# An antibody Fv against a Dehalogenimonas oxidase family protein

The binder covered a patch of helices and loops on a pyridoxamine 5'-phosphate oxidase family protein from Dehalogenimonas etheniformans, a surface that mixed charged side chains with small nonpolar areas.

Target sequence: MVLRTSKGVAAVRNIIINQLFAVLTTTNANQPHCNLIAFVITDNLKTIVFATIRNTQKYINLVQNPLVSLLIDNRTNQPSDISNASAVTVFGLASEVSDEKARYADQLIQRYPRLAEFIKQADTAIVTISISHYLLSDFHNTKRIKVK

Starting Fv: VH: EVKLHQSGAELVNPGASVKISCKAPGYTSSQYWIEWVKQRPGHGLEWIGEILLAPGITNYNEKFKDKATFTADTSSNTAYMQLSSLTSDDSAVYYCAKGTFRYWGQGTTVTVSS VL: DIELTQSPSSMYASLGERVTITCKASQDISKFLNWFQQKPGKSPKTLIYHNDNLADGVPSRFSGSGSGQDYSLIISSLEFEDMGIYYCLQSRDYPYTFGGGTKLELK

Structure prediction before any mutation:
């Protein structure tokens, strides 16, 4: 009997939940654009939520091309990261929330209370990323993780 | 309505330490802050500090930084506050609160005997 | 530290009366102001969070408003169960601070 473990899923969860910020990657035509976002993730690991003002390059990009990725890692900026650090790359489709905006906004505010005024502004969009899969990597290995 | 569950009342000697737990029931993520609050009889409320359960980031009121220590166990969704070097001034009811004071625990009475 | 001054410190009011409790901050707190009710022997109960958001299960007779340094809790029509002590709290800057409380008693 082979017990299938969710070590990959647990590792992905642990990295994501223990980081406050992610690097969001969007594209403008063929040009990648990176920026930091504050975010929350759903318990089932299928959805990431963040907020952005609509008059920003990341919002313009994700409306034109909803394919996005995120990088989330546990590096400490120490040489030991070469042996000990891991990164999660998230792939998914971004879309602005029209229904349940208040519920998603509340989840963000619970983790980032200082952003409450920003999140509540009329020109602030709440965006979900519907996650297709993860890559879990360190300097030696990369694993593809899909959550069912 | 989410209620936080705190550990029971403590009767302790001066100089001892006590550790109070605060557990959110049901299915909750670790993506929230737990606030700790002190209330002495006849006094108002004092904010002790807070912890973000994951990744365990803490912010302390300077008045309590040498008195209180916060920890968390994300697997059990439980926050802890340890109070050290107890004196009679530490006799109080201690509350935890979740979601920027949206939900409160029932309180834990700490009594430091003389 | 940001000081919160609640007014009045205590008051008597009649059933059905409109009650206003104020909380004045020593500096701009940008609507990071919360209101709680505490009855004798009980834990605080959140009424209003972030200035004007009604907490789950709180009757619609409670409301909050304000901006800058000046904030108010309003009970549109006082009921017997509303007796207790009311506290404000600012969550704008560390350390978070509470007002001194307002004791509300039946006339």
């Amino acid at each position: 009997m082979v017990l299938r473990t969710s070590k990959g899923v647990a590792a992905v969860r642990n990295i994501i939940i223990n980081q406050l910020f992610a690097v969001l990657t969007t594209t403008n035509a063929n040009q990648p654009h990176c920026n930091l976002i504050a975010f929350v993730i759903t318990d089932n690991l299928k959805t990431i939520v963040f907020a952005t003002i609509r008059n920003t390059q990341k919002y313009i990009n994700l409306v034109q091309n909803p394919l996005v990725s995120l990088l989330i890692d546990n590096r400490t900026n120490q040489p030991s990261d070469i042996s000990n650090a891991s990164a999660v790359t998230v792939f998914g489709l971004a879309s602005e929330v029209s229904d349940e905006k208040a519920r998603y906004a509340d989840q963000l505010i619970q983790r980032y209370p200082r952003l409450a005024e920003f999140i509540k502004q009329a020109d602030t969009a709440i965006v979900t990323i519907s996650i297709s899969h993860y890559l879990l990597s360190d300097f030696h290995n990369t694993k593809r993780i899909k959550v069912k | 309505e989410v209620k936080l569950h705190q550990s029971g009342a403590e009767l302790v000697n001066p100089g001892a330490s006590v550790k109070i737990s605060c557990k959110a029931p049901g299915y909750t993520s670790s993506q929230y802050w737990i606030e700790w609050v002190k209330q002495r009889p006849g006094h108002g409320l004092e904010w002790i500090g807070e912890i973000l359960l994951a990744p365990g980031i803490t912010n302390y009121n300077e008045k309590f930084k040498d008195k209180a220590t916060f920890t968390a166990d994300t697997s059990s969704n439980t926050a802890y506050m340890q109070l050290s070097s107890l004196t009679s001034d530490d006799s109080a009811v201690y509350y935890c609160a979740k979601g920027t004071f949206r939900y409160w625990g029932q309180g834990t009475t700490v009594t430091v005997s003389s | 530290d940001i000081e919160l001054t609640q007014s009045p410190s205590s008051m008597y009011a009649s059933l059905g009366e409109r009650v206003t409790i104020t909380c004045k901050a020593s500096q701009d707190i940008s609507k990071f102001l919360n209101w709680f009710q505490q009855k004798p022997g009980k834990s605080p109960k959140t009424l209003i969070y972030h200035n004007d958001n009604l907490a789950d299960g709180v009757p619609s007779r409670f409301s909050g408003s304000g901006s800058g340094q000046d904030y108010s809790l309003i009970i549109s029509s006082l009921e017997f169960e509303d007796m207790g002590i009311y506290y404000c709290l600012q969550s704008r800057d560390y350390p978070y601070t509470f007002g001194g409380g307002t004791k509300l008693e039946l006339k």

In the starting design, VH lay against target residues including I17, N18, V40, D106, R111 and P113, while VL met R114, A116, E117 and K120. Below, binder residues carry VH or VL, and unprefixed residues belong to the target. Numbering runs sequentially along each chain rather than by an antibody scheme.

All structures and binding outcomes were computed, and none was checked by experiment. Each mutant was built on and compared with the incumbent, the best design up to that point.

## 1. VH T100V, VL F32Y and VL N53D

Together, VH T100V, VL F32Y and VL N53D pushed predicted binding upward. In CDR-H3, valine packed on P113, which threonine had only grazed. In CDR-L1, tyrosine kept phenylalanine's packing and added hydrogen bonds to the backbone of R114 and E117. In CDR-L2, aspartate turned a marginal contact with K120 into a salt bridge. Each change made chemical sense, but none was isolated. All three were carried forward.

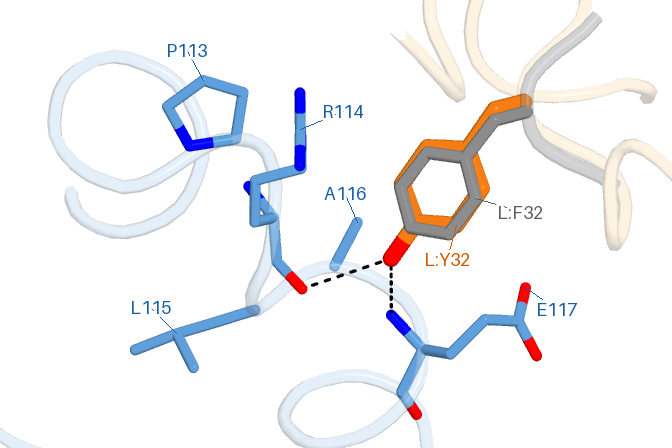
VL F32Y beside target P113 to E117, with the old side chain gray, the new one orange and target residues blue. Dashes in these pictures mark polar contacts in a single prediction; the text counts only contacts that most of the models share.

## 2. VL Y49F and VL D53T

The mutant with VL Y49F and VL D53T was predicted to bind about as well as the incumbent, which stayed. Framework residue VL 49 lost most of its contact with D106 along with its hydroxyl. Threonine replaced the salt bridge to K120 with a hydrogen bond, and VL H50 gained another to that lysine, so neutral partners may have sufficed there.

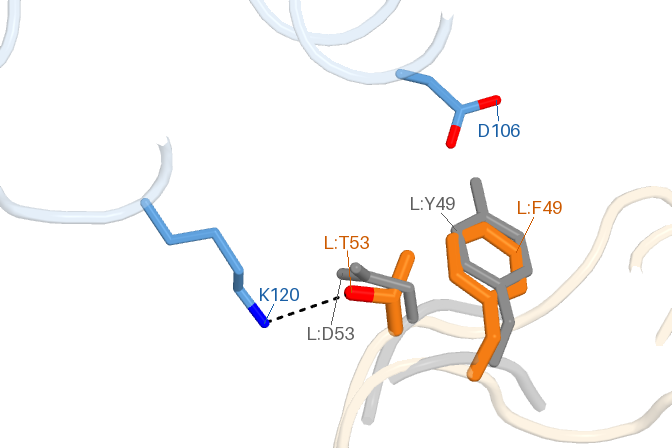
VL D53T and VL Y49F with target D106 and K120.

## 3. VH S29R and VL Y32F

Compared with the incumbent, the mutant carrying VH S29R and VL Y32F showed essentially unchanged predicted affinity and was not kept. Arginine in CDR-H1 retained the backbone hydrogen bond to D43 and packed against it without forming a salt bridge. Phenylalanine gave up tyrosine's hydrogen bonds, while VL S91 gained a backbone bond to R114, perhaps compensating.

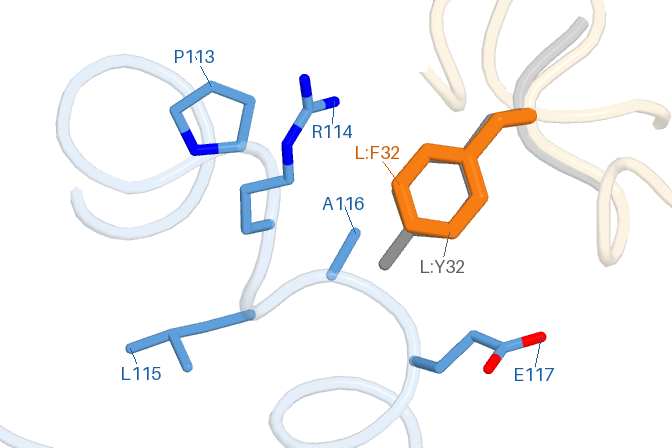
VL Y32F beside target P113 to E117.

## 4. VH Y27Q and VL D52Y

With VH Y27Q and VL D52Y in place, the target was engaged about as well in the model, and the incumbent stood. Glutamine in CDR-H1 lost tyrosine's hydrogen bonds to R13 and D43, and the CDR-L2 substitution removed a salt bridge to K120. VL D53 remained available to the lysine, but the contacts did not explain the tolerance at VH 27.

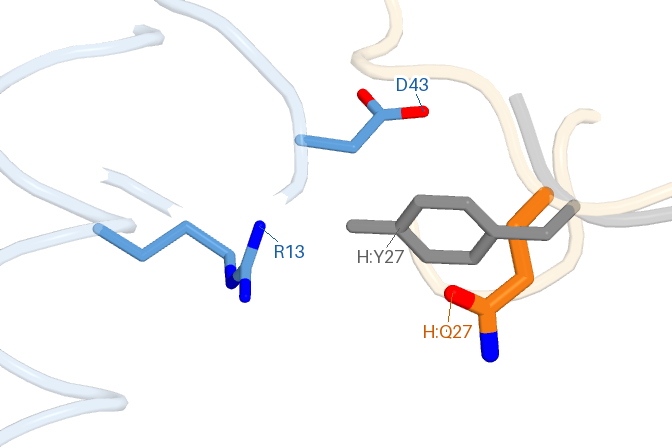
VH Y27Q with target R13 and D43.

## 5. VL Y32G and VL D53S

Following VL Y32G and VL D53S, the modelled complex was about equally stable, so neither was retained. Glycine abandoned the ring's contacts with R114, A116 and E117, and serine held K120 by a hydrogen bond instead of a salt bridge. Despite its many contacts, the tyrosine appeared dispensable.

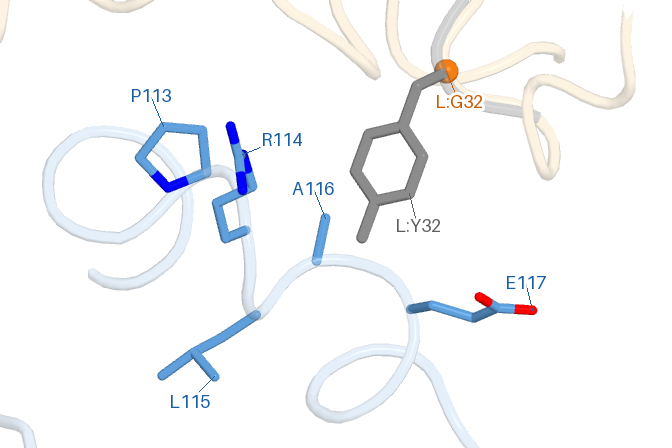
VL Y32G beside target P113 to E117.

## 6. VL R92N and VL Y94M

Predicted binding after VL R92N and VL Y94M, both in CDR-L3, was on par with that of the incumbent, which remained. Asparagine kept the backbone hydrogen bond to R114 and removed a positive charge next to it, without evident benefit. Methionine, like tyrosine before it, only brushed R114.

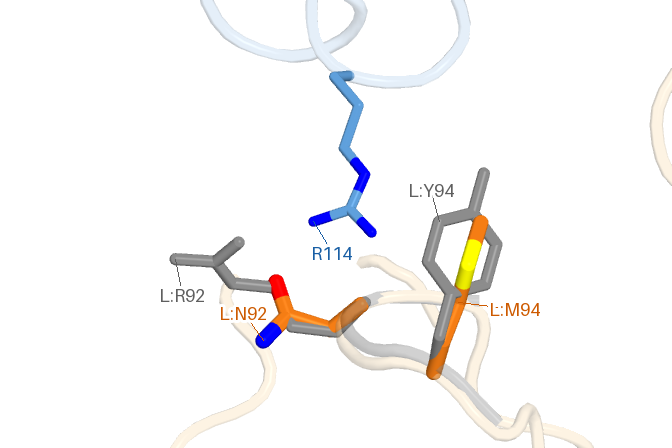
VL R92N and VL Y94M with target R114.

## 7. VH I34M and VH L53M

The pair VH I34M and VH L53M moved predicted binding upward, and both entered the incumbent. Neither position, in CDR-H1 and CDR-H2 respectively, held a steady target contact before or after. Flexible methionines might have helped the loops settle, but the contacts offered no explanation.

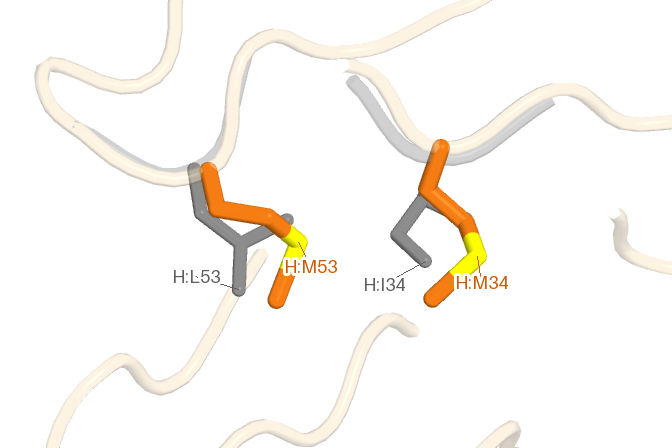
VH I34M and VH L53M, with no target residue close enough to be drawn.

## 8. VH A54V and VL Y94L

Set against the new incumbent, the mutant with VH A54V and VL Y94L was a roughly equivalent binder by prediction and was dropped. Valine in CDR-H2 extended alanine's packing from I17 to N18 and kept the backbone hydrogen bond to R111. Leucine largely lost tyrosine's packing on R114. The two effects may have cancelled, or both been small.

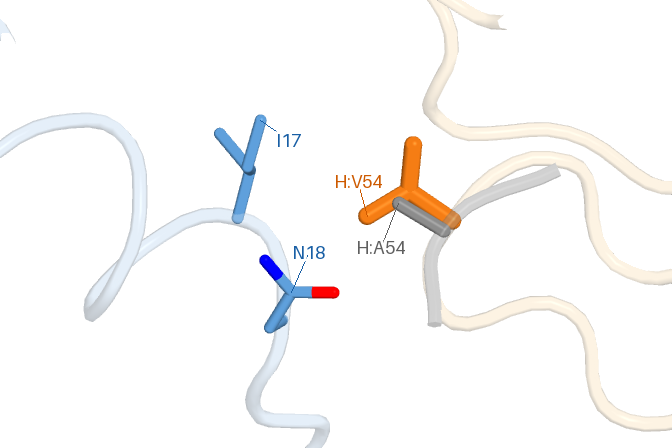
VH A54V with target I17 and N18.

## 9. VH P55S and VL D53Q

The mutant carrying VH P55S and VL D53Q showed a large loss of predicted affinity and was discarded. Serine scarcely reached N18, where proline had packed, and glutamine scarcely reached K120. VH A54 and VH Q31 also lost contacts with R111. Since VL 53 had tolerated other neutral residues, loosening CDR-H2 by removing its rigid proline seemed the likelier cause, though this was not isolated.

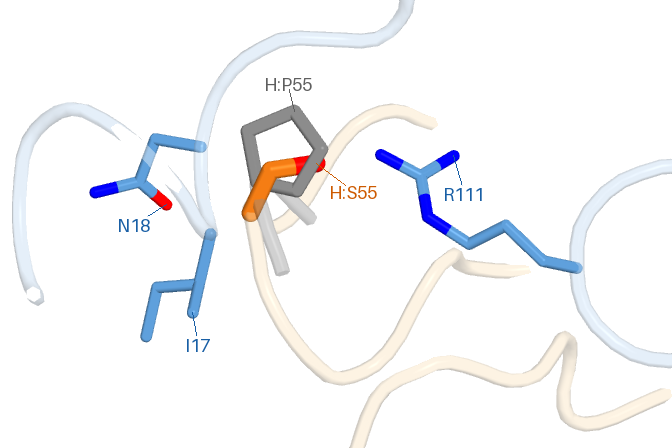
VH P55S with target I17, N18 and R111.

## 10. VH G99H and VL Y32N

With VH G99H and VL Y32N, modelled engagement was far worse than the incumbent's, and neither was kept. Histidine in CDR-H3 gained hydrogen bonds to D106 and Q110, but VH R102 lost its packing on Q110. Asparagine made none of tyrosine's contacts. Because even glycine had been tolerated at VL 32, crowding or reshaping of CDR-H3 by histidine was a plausible cause.

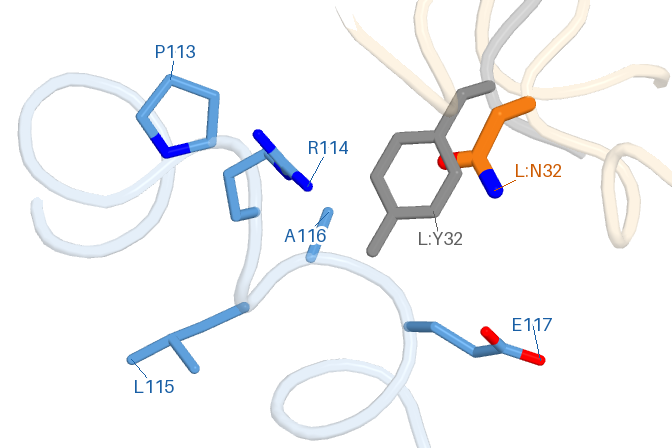
VL Y32N beside target P113 to E117.

## 11. VH A54N, VL Y32F and VL Y96F

Following VH A54N, VL Y32F and VL Y96F, the complex was computed to be less stable, leaving the incumbent in place. Asparagine kept alanine's contacts but put a polar group against I17. VL F32 lacked tyrosine's hydrogen bonds, and VL F96 in CDR-L3 lost a faint contact with P113 and R114. The earlier tolerance of VL Y32F pointed tentatively toward the other two substitutions.

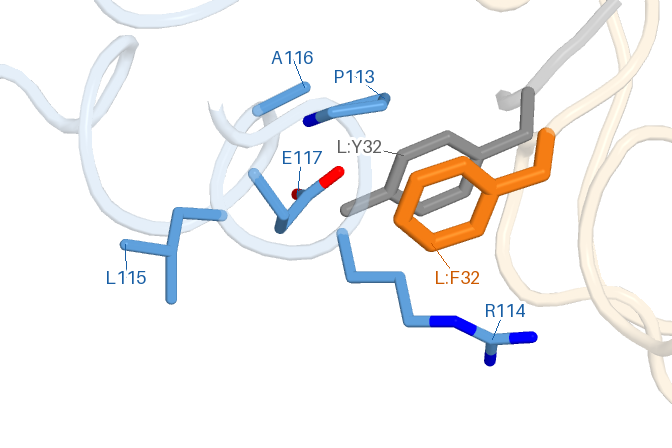
VL Y32F beside target P113 to E117.

## 12. VH Y27Q and VL D53E

Expected binding after VH Y27Q and VL D53E roughly matched that of the incumbent, which was retained. Glutamine again gave up the hydrogen bond to R13 and the packing on D43. Glutamate preserved the salt bridge and added packing on K120, suggesting that this flexible lysine accommodated either length of acid.

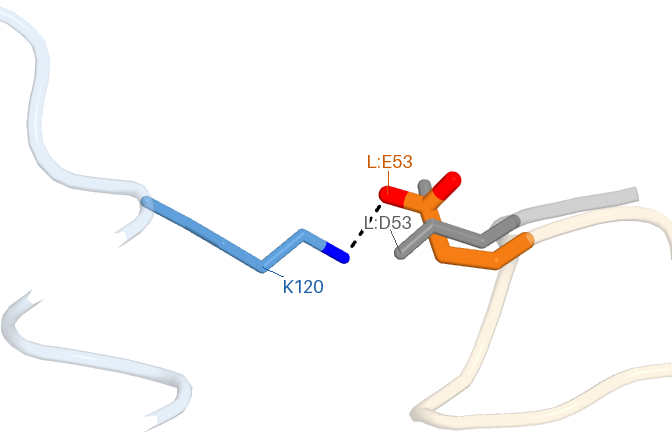
VL D53E with target K120.

## 13. VH Y27I, VH W33D and VL D93M

Together, VH Y27I, VH W33D and VL D93M drove predicted binding sharply downward, and the mutant was rejected. No reliable pose emerged, so its contacts could not be read. Previously, VH W33 in CDR-H1 had packed on R111 and P113 and hydrogen-bonded to the R111 backbone, VH Y27 had held R13 and D43, and VL D93 had grazed R114. A charge beside nonpolar P113 may have been costly, but blame could not be assigned.

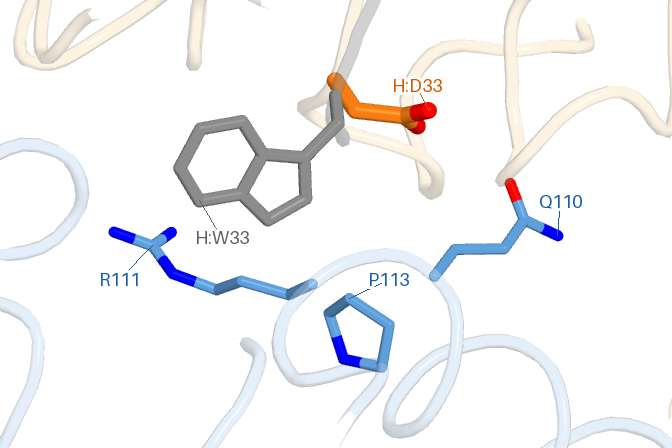
VH W33D, laid onto the earlier design's pose, with target Q110, R111 and P113.

## 14. VL Y32W and VL Y49S

The mutant with VL Y32W and VL Y49S was a weaker predicted binder than the incumbent and was set aside. Tryptophan packed on P113, R114 and A116 but lacked tyrosine's hydrogen bonds, and neighboring VL K31 and VL H50 lost contacts with E117. Serine lost a slight contact with D106. Either the larger ring or the space left in the framework could have disturbed VL.

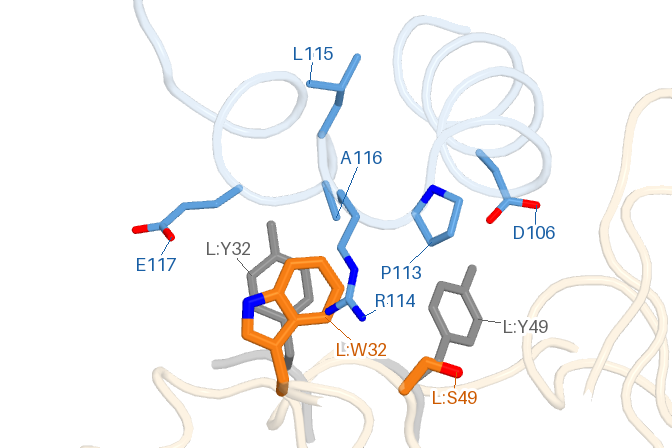
VL Y32W and VL Y49S with target D106 and P113 to E117.

## 15. VH W33P and VL R92L

Relative to the incumbent, the mutant carrying VH W33P and VL R92L gained predicted affinity, and both substitutions were kept. Proline only skimmed Q110 and R111, surrendering tryptophan's packing and hydrogen bond. Leucine removed the like charge beside R114 but lost the backbone bond to it. CDR-H2 lost some contacts, while VH Y27 gained backbone hydrogen bonds to R13 and D43. Proline may have reseated CDR-H1, since removing the charge at VL 92 had not visibly helped before, but neither substitution was tested alone.

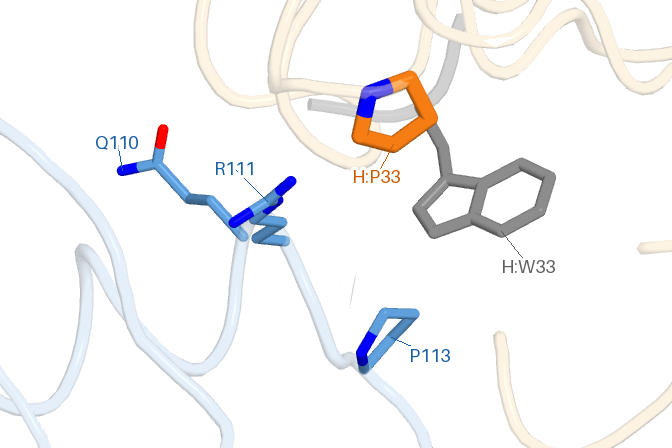
VH W33P with target Q110, R111 and P113.

## The resulting design

That mutant was the overall best, with a confidently modelled interface and far better predicted binding than the start. It carried VH W33P, I34M, L53M and T100V, and VL F32Y, N53D and R92L.

Final Fv: VH: EVKLHQSGAELVNPGASVKISCKAPGYTSSQYPMEWVKQRPGHGLEWIGEILMAPGITNYNEKFKDKATFTADTSSNTAYMQLSSLTSDDSAVYYCAKGVFRYWGQGTTVTVSS VL: DIELTQSPSSMYASLGERVTITCKASQDISKYLNWFQQKPGKSPKTLIYHNDDLADGVPSRFSGSGSGQDYSLIISSLEFEDMGIYYCLQSLDYPYTFGGGTKLELK

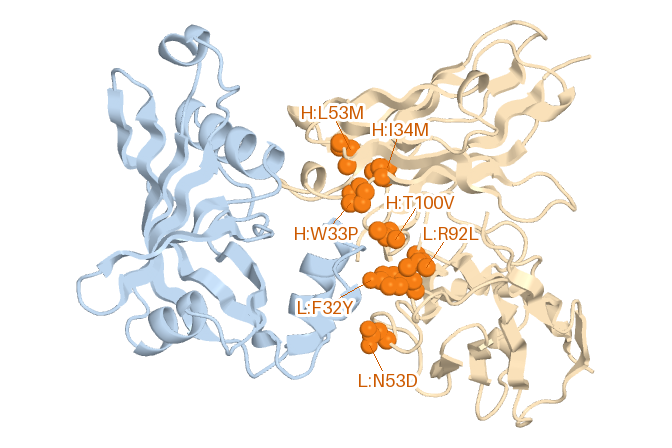
The whole final complex, with the target pale blue, the binder pale orange and side chains that differ from the start as orange spheres.

## What this target wanted

The predictions favored CDR-H1 seated against R13, I17, I41, D43 and R111, through backbone hydrogen bonds, the polar side chains of VH T28 and VH Q31, and the rings of VH Y27 and VH Y32. Small nonpolar residues suited VH 54 against I17 and VH 100 against P113. Complementary charges completed the interface: VH R102 with D106, VL D56 with R103, VL D93 with R114, and VL D52 and VL D53 with K120. VL H50 spanned A116, E117 and K120.

VL 53 accepted an acid or a small hydroxyl side chain, and neither VL 32 nor VH 33 required an aromatic ring. The predictions argued for keeping VH P55 and VH G99, and for caution with aspartate at VH 33, asparagine at VH 54, tryptophan at VL 32 and serine at VL 49, although each warning came from a combined mutant. Added contacts alone were a poor guide to predicted binding.